The target was a hydrogenase maturation protease from a Gemmatimonadota bacterium: MPPTDRDVLVLGVGNADHGDEGIGCGVVRRLAVQEIPGVVTRCQGRDETNLVELWEGYEVVYLIDAMRAGSAPGTILRFDGHTALIPEGFGMESAHTFHLRRAIELSRALGSLPDQLTLFGVEVAQRAAGGGLSHPVESAADRLAQRIAAEIKRHQAQATPAED

The starting binder was a nanobody (VHH): EVQLVESGGGVVQPGGSLRLSCAASGSISSRAYMAWYRQAPGKQRELVALIRGGTKTASADSVKGRFTISRVNAKDTVYLQMNSLRPEDTALYYCYMYQFVSGRGLDYWGQGTLVTVSS

Modelled complex:
Amino acid sequence: MPPTDRDVLVLGVGNADHGDEGIGCGVVRRLAVQEIPGVVTRCQGRDETNLVELWEGYEVVYLIDAMRAGSAPGTILRFDGHTALIPEGFGMESAHTFHLRRAIELSRALGSLPDQLTLFGVEVAQRAAGGGLSHPVESAADRLAQRIAAEIKRHQAQATPAED
Amino acid sequence: EVQLVESGGGVVQPGGSLRLSCAASGSISSRAYMAWYRQAPGKQRELVALIRGGTKTASADSVKGRFTISRVNAKDTVYLQMNSLRPEDTALYYCYMYQFVSGRGLDYWGQGTLVTVSS
């Protein structure tokens, strides 16, 4: 579906089949069930993500990915995509962090960076093939989905009413 | 593999003009982002101008109205027209390209061409 102005995008990035690396999709699926009006949810593999094109046209974007930054598993870290120095562990590897930073730079230069770009990193417990999220990361998915839903509802309540 | 080669740098008086060229070889997407960056002595490398798809452009505030980036669709060449040059434009100018291949973002840098603006 094409994006519209003022739509919210919640983008979960990562490998859904690799344990805690599936945190992005875990959060997105929890949010999708709520069917919040005006919210588009997407789950994308990290190597398949063309971020510049994916977030173009959205006013508000949340991006959720796994991270390794030395915090306790399940720790949720929030970064402002416009201003924050994103640590090398975001997206599990420095190369993914670097391309995220580049995507932000190019989007800003072209005037297509979302007005709000919020990045959530969730600290992983251990990389494991197959299976679901570890207990601390699964608990983080529940909390983060609730937090993002609340943030979206507050944003929508503050916006100038549209004809809907 | 993509290679970028810059040319057109040189020494010019304040108020003068130069045209930089960047020839790209290899597998180049028509949707690639192509750009010029510059690095002055003692400063960090900064974006100067950007073009996407041959028509969508942006430039840094410091060069707005003076520098124009362009790309000819039939060529793998990007140009930077630099007018009303000032001493603070003195820098090593790098061609840059960013493109997606199979969903992966890939970036490439040229070797740089020196621009010196002095009286």
């Amino acid at each position: 579906m094409p994006p519209t102005d003022r739509d919210v995008l919640v983008l979960g990035v990562g490998n859904a089949d690799h344990g805690d690396e599936g945190i992005g999709c875990g959060v997105v699926r929890r949010l999708a069930v709520q069917e919040i009006p005006g919210v588009v949810t997407r789950c994308q593999g990290r190597d398949e993500t063309n971020l510049v094109e994916l977030w173009e046209g959205y006013e508000v974007v949340y991006l959720i990915d796994a991270m390794r930054a030395g915090s306790a598993p399940g720790t949720i870290l929030r970064f402002d995509g416009h201003t924050a120095l994103i640590p090398e562990g975001f997206g599990m590897e420095s190369a993914h962090t670097f391309h995220l930073r580049r995507a932000i730079e190019l989007s800003r230069a072209l005037g297509s960076l979302p007005d709000q770009l919020t990045l959530f990193g969730v600290e992983v417990a251990q990389r494991a093939a197959g299976g679901g999220l570890s207990h601390p990361v699964e608990s983080a998915a529940d909390r983060l989905a609730q937090r993002i839903a609340a943030e979206i509802k507050r944003h929508q309540a503050q916006a100038t009413p549209a004809e809907d | 593999e993509v290679q970028l080669v810059e040319s057109g740098g040189g020494v010019v008086q304040p108020g003068g003009s130069l045209r930089l060229s960047c020839a790209a070889s290899g597998s180049i997407s028509s949707r690639a982002y192509m750009a010029w960056y510059r690095q002055a002595p003692g400063k960090q490398r900064e974006l100067v101008a950007l073009i996407r798809g041959g028509t969508k452009t942006a430039s840094a505030d410091s060069v707005k109205g003076r520098f124009t980036i362009s790309r000819v669709n039939a060529k793998d060449t990007v140009y930077l027209q630099m007018n009303s040059l000032r001493p603070e434009d003195t820098a090593l100018y790098y061609c840059y390209m960013y493109q997606f291949v199979s969903g992966r973002g890939l970036d490439y840098w040229g070797q740089g061409t020196l621009v010196t603006v002095s009286s």

The site comprised target residues L51, V52, E53, H99, R102, A103, E105, L106, A109 and L110 in helices, and D47, E48, T49, N50, E56, G111 and S112 in loops. Numbering is sequential along each chain and follows no antibody scheme.

All outcomes rest on computed assessments of predicted structures, with nothing measured. Each mutant was made from the best design so far, called the parent, and compared with it.

## Mutant 1: S102T

S102T, in the binder's CDR3, left the ranking about where it was. Threonine keeps serine's hydroxyl and adds a methyl group. Neither this mutant nor the starting design could be placed reliably on the target, so there were no contacts to compare. The starting design remained the parent.

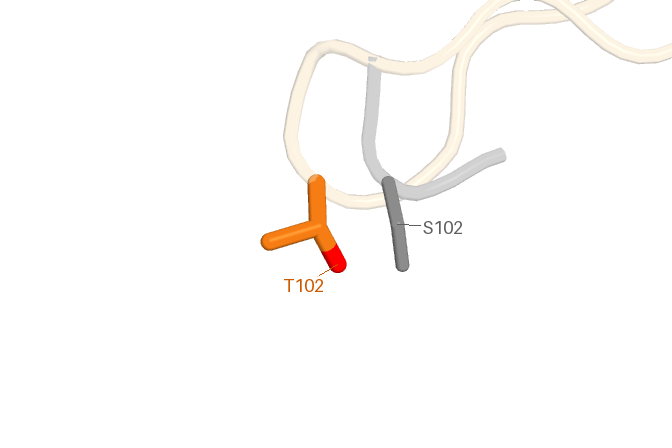
S102T is shown with the old side chain gray and the new one orange; target residues, blue in close-ups, are too distant to appear here. Each close-up shows one of several predicted models, with close polar atoms joined by dashes; only those that persist from model to model count as bonds in the text.

## Mutant 2: Y96H

With Y96H in CDR3, the design ranked about level with the parent. A smaller, more polar ring replaced the phenol, but the binder's position was still uncertain, so the tie said little about which ring suited the site. The mutation was dropped.

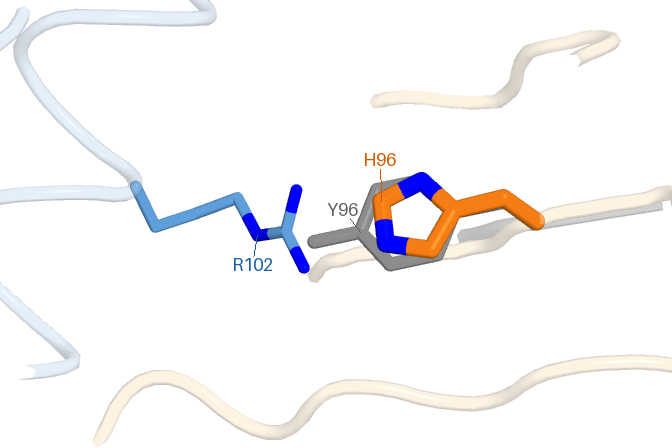
Y96H is shown with target R102.

## Mutant 3: G105R

G105R, also in CDR3, ranked higher and became the parent. The binder now had a credible placement, in which its R105 hydrogen-bonded to target H99 and lay against it. The new contact may have helped, or replacing a flexible glycine may have steadied the loop.

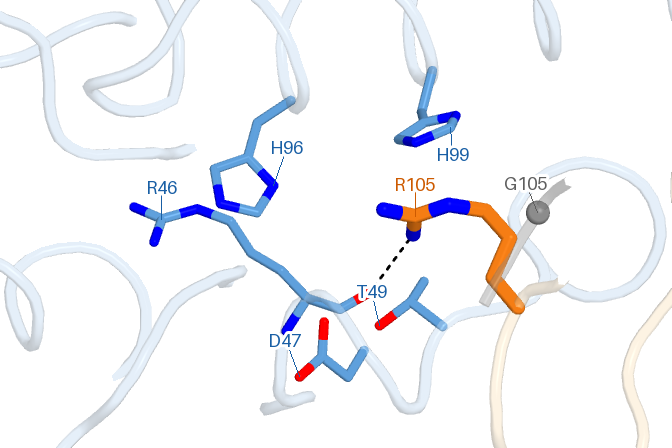
G105R is shown with target R46, D47, T49, H96 and H99.

## Mutant 4: L50F, Y96R, G103A and D107Q

Combining L50F in CDR2 with Y96R, G103A and D107Q in CDR3 gave a design that ranked far lower. In the parent, binder L50 rested against target L106 and L110, and binder Y96 against target R102. Binder G103 only grazed target D47 and E48, as binder D107 did target H99.

The mutant had no dependable placement and was discarded. Phenylalanine might have crowded the leucines, or the new arginine might have repelled target R102, but no single mutation could be blamed.

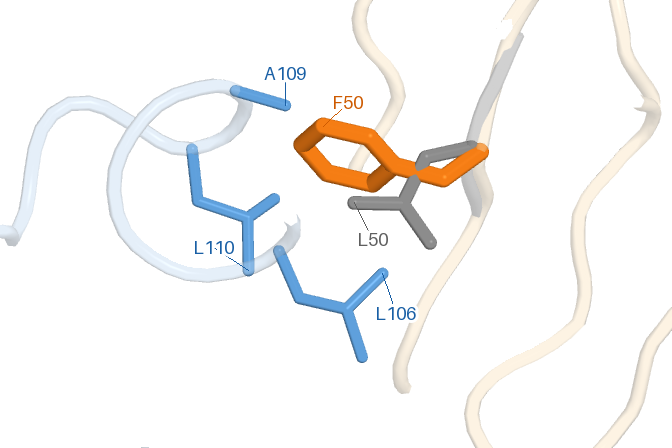
L50F is shown laid onto the parent's pose, with target L106, A109 and L110.

## Mutant 5: D107E

Lengthening a CDR3 acid with D107E made no appreciable difference to the ranking. Binder residue 107 traded a marginal contact with target H99 for an equally faint one with target R102. Binder R105 gained a salt bridge to target D47, without evident benefit. The parent kept D107.

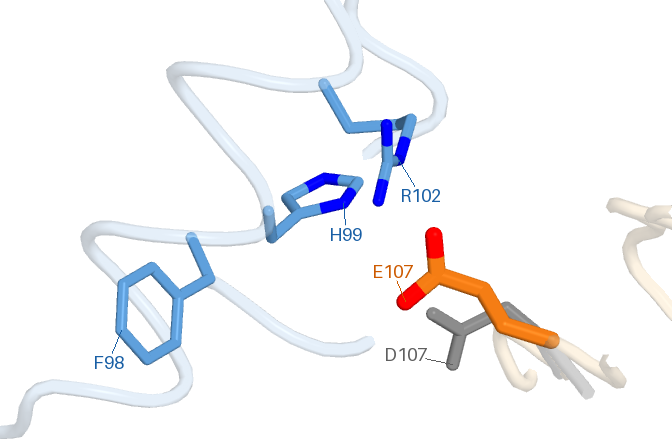
D107E is shown with target F98, H99 and R102.

## Mutant 6: K56I

The CDR2 mutant K56I ranked far lower and was set aside. Binder K56 had leaned on target L110, and with isoleucine the complex could no longer be modelled with confidence. A hydrophobic residue might seem a natural partner for leucine, but this position probably needed a long, flexible chain, a positive charge, or both.

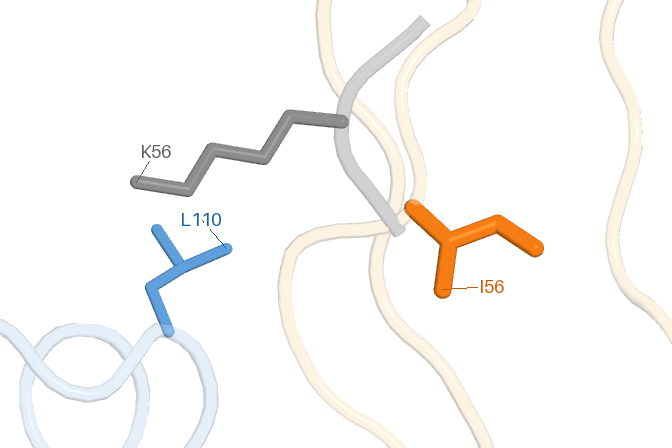
K56I is shown superimposed on the parent's pose, with target L110.

## Mutant 7: Y33I, K56R, G103N and R105A

Together, Y33I in CDR1, K56R in CDR2, and G103N and R105A in CDR3 ranked higher, and all four were carried forward. Binder R56 kept the contact with target L110, adding a hydrogen bond to its backbone and a salt bridge to target E56. Arginine's broad guanidinium group is well suited to serving two partners.

Binder I33 touched only target L106, where tyrosine had also reached V52 and L110. Binder A105 stayed against target H99 without arginine's hydrogen bond, and binder N103 remained at the fringe of target D47 and E48. Elsewhere, binder R31, R52 and Y98 gained packing against target E53, L110 and V52, respectively. K56R was a plausible contributor, but it was never tested alone.

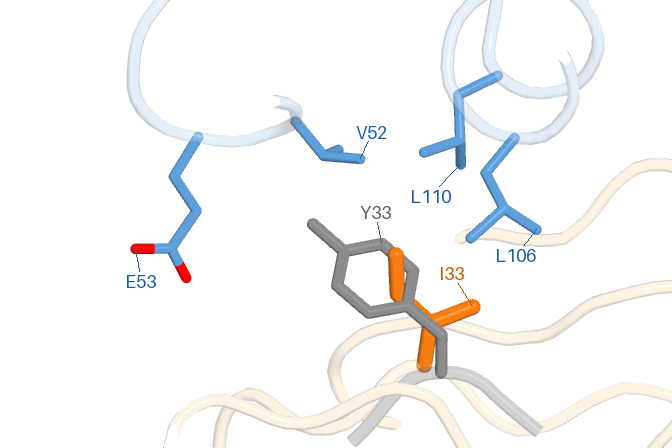
Y33I is shown with target V52, E53, L106 and L110.

## Mutant 8: R52E, Y98F, N103G and A105G

The design carrying R52E in CDR2 and Y98F, N103G and A105G in CDR3 ranked far lower. Binder R52 had formed salt bridges with target E53 and E56, and binder Y98 had hydrogen-bonded to target H99 while contacting V52, R102 and L106. Binder A105 had also met target H99, whereas N103 was peripheral.

No reliable complex remained, and the parent stood. Placing an acid beside two target glutamates was a likely cause, though the missing hydroxyl and two loop-loosening glycines could also have mattered.

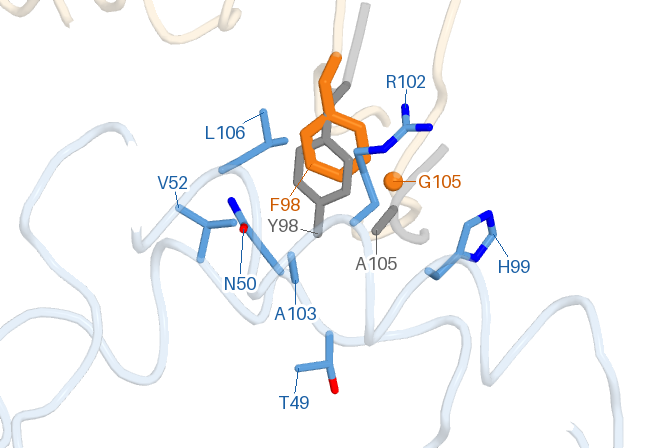
Y98F and A105G are shown with target T49, N50, V52, H99, R102, A103 and L106.

## Mutant 9: A58Q

A58Q, in CDR2, ranked far lower and was not kept. Both alanine and glutamine sat against target A109, so the contacts did not explain the drop. There may have been too little room for a longer, polar side chain.

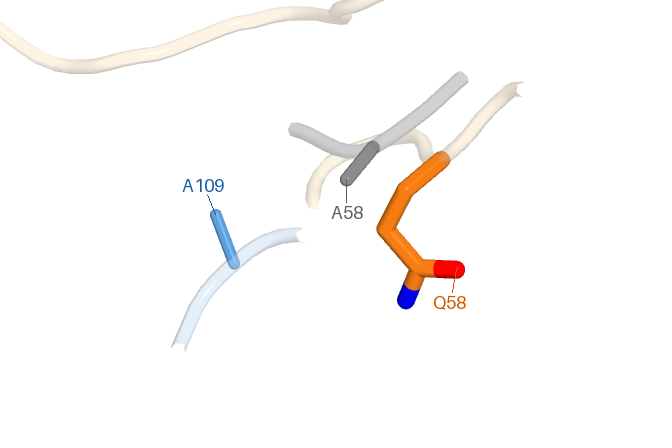
A58Q is shown with target A109.

## Mutant 10: D107E

Made this time in mutant 7, D107E ranked higher and joined the parent. In CDR3, binder D107 had only brushed target R102, whereas E107 lay against it and formed a salt bridge. Binder A58 lost its contact with target A109.

Glutamate's extra methylene probably supplied the necessary reach. The same mutation had been neutral in mutant 5, so its value depended on the surrounding sequence.

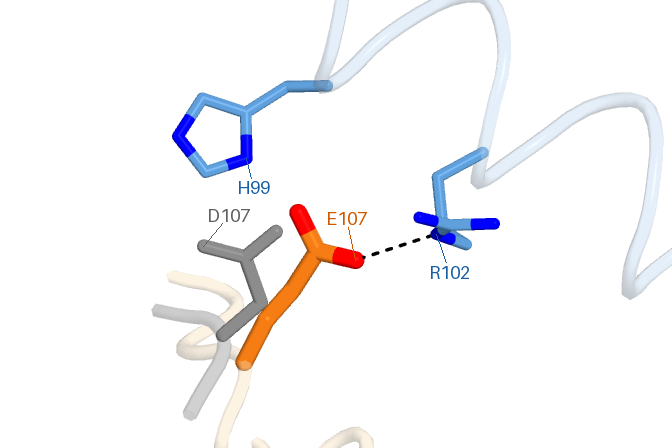
D107E is shown with target H99 and R102.

## Mutant 11: F100Y

Adding a hydroxyl in CDR3 through F100Y produced a lower-ranking design. Binder F100 had contacted target N50. Tyrosine kept that contact, reached target E48 and hydrogen-bonded to its backbone, so contacts alone did not account for the result. Stripping water from the hydroxyl may have cost more than the bond returned. F100 stayed.

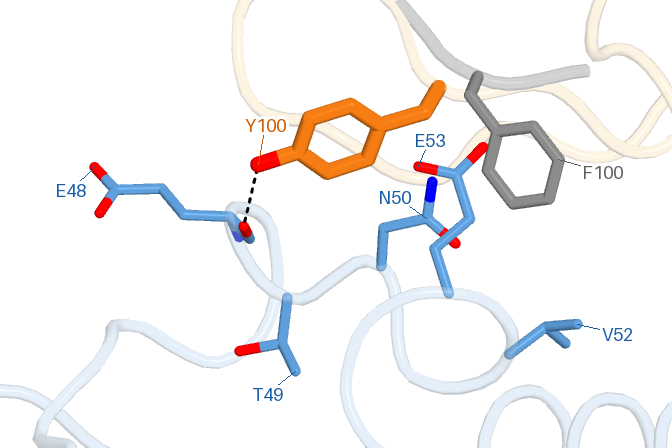
F100Y is shown with target E48, T49, N50, V52 and E53.

## Mutant 12: Y98W

The CDR3 mutant Y98W ranked higher and became the parent. Binder Y98 had lain against target V52, R102 and L106. Tryptophan retained these, extended to target N50, H99 and A103, and hydrogen-bonded to N50. The larger indole probably filled the space better while still offering a donor. In addition, binder L50 gained contact with target L106, and binder A58 returned to target A109.

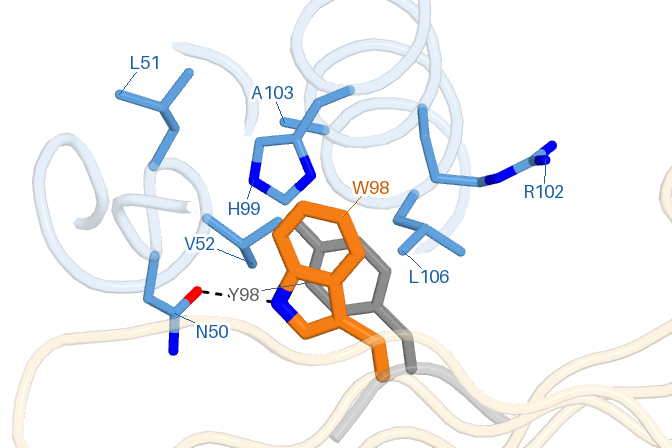
Y98W is shown with target N50, L51, V52, H99, R102, A103 and L106.

## Mutant 13: I33M

With I33M in CDR1, the design ranked far lower. Binder I33 by now touched target L106 and L110, while methionine touched V52 and L106. Binder L47 lost target E105, binder L50 lost target A109, and binder W98 lost its hydrogen bond to target N50. The longer, unbranched chain may have shifted the wider interface. The parent was retained.

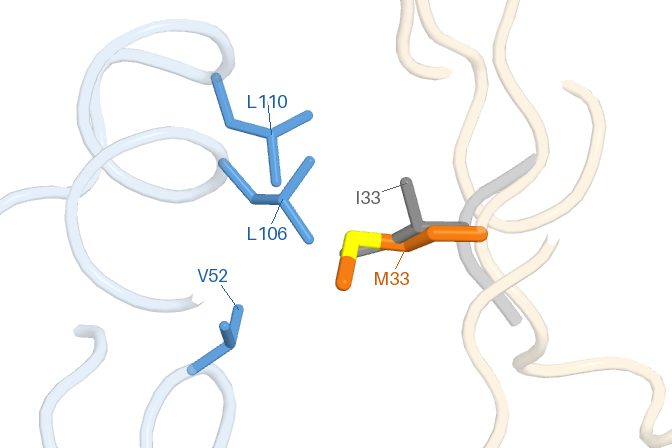
I33M is shown with target V52, L106 and L110.

## Mutant 14: Y96D

Y96D, in CDR3, ranked far lower and was discarded. The binder's tyrosine had rested on target R102 and L106. Aspartate exchanged that packing for a salt bridge to R102, and binder W98 lost both its hydrogen bond and its packing with target N50. A complementary charge apparently could not replace the ring's broad surface.

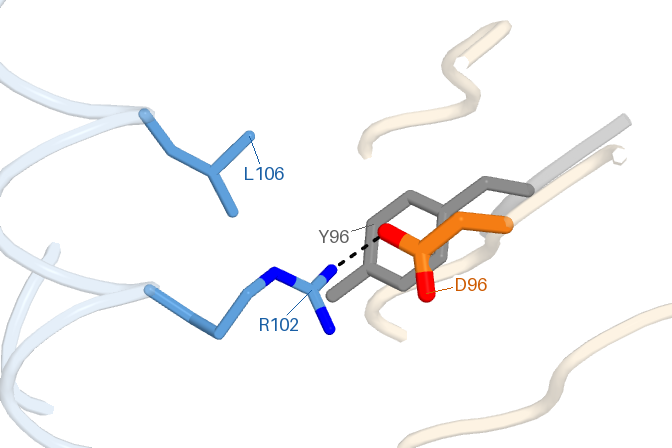
Y96D is shown with target R102 and L106.

## Mutant 15: I33L

The CDR1 isomer swap I33L ranked far lower, so I33 stayed. Both side chains contacted target L106 and L110, but binder A105 lost its backbone-to-backbone hydrogen bond with target E48. The local contacts left the large drop unexplained. Taken with I33M, it suggested that isoleucine's branching near the backbone mattered in this parent.

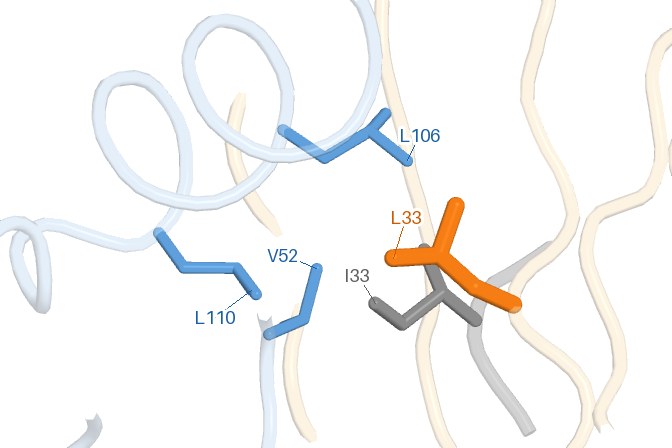
I33L is shown with target V52, L106 and L110.

## The final design

The best design overall was mutant 12, which differed from the start by Y33I, K56R, Y98W, G103N, G105A and D107E: EVQLVESGGGVVQPGGSLRLSCAASGSISSRAIMAWYRQAPGKQRELVALIRGGTRTASADSVKGRFTISRVNAKDTVYLQMNSLRPEDTALYYCYMWQFVSNRALEYWGQGTLVTVSS

It ranked far higher than the starting nanobody, and its interface was predicted with confidence.

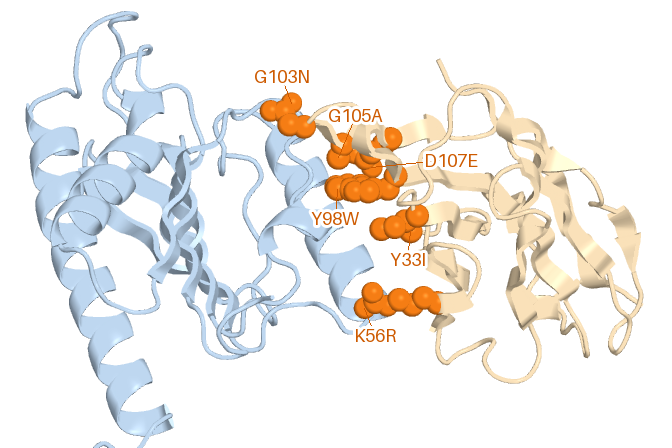
The final complex is shown with the target pale blue, the binder pale orange and the side chains that differ from the start as orange spheres.

## What the predictions favor

The predictions favor closely fitted nonpolar side chains over target V52, L106, A109 and L110. On the binder, that means isoleucine at 33, leucine at 50, a small alanine at 58, tyrosine at 96 and tryptophan at 98. Binder W98 and F100 also cover target N50.

Around this patch, they favor complementary charges. In the final model, binder R31, R52 and R56 paired with the acidic patch of target E53 and E56, and binder R104 paired with target E48, whose backbone bonded to that of binder A105. Binder E107 reached target R102. The binder's framework contributed too, with Y37 and W109 meeting target R102, and Y37 and L47 meeting target E105. Several of these residues were never mutated alone, so their importance is inferred from the model.

The predictions argue against methionine or leucine at binder position 33, isoleucine at 56, glutamine at 58, aspartate at 96 and tyrosine at 100. An acid at binder position 52 is also suspect, though it was tested only in combination. Added polar contacts appear most useful when they leave the existing packing intact, and even then they do not guarantee better predicted binding.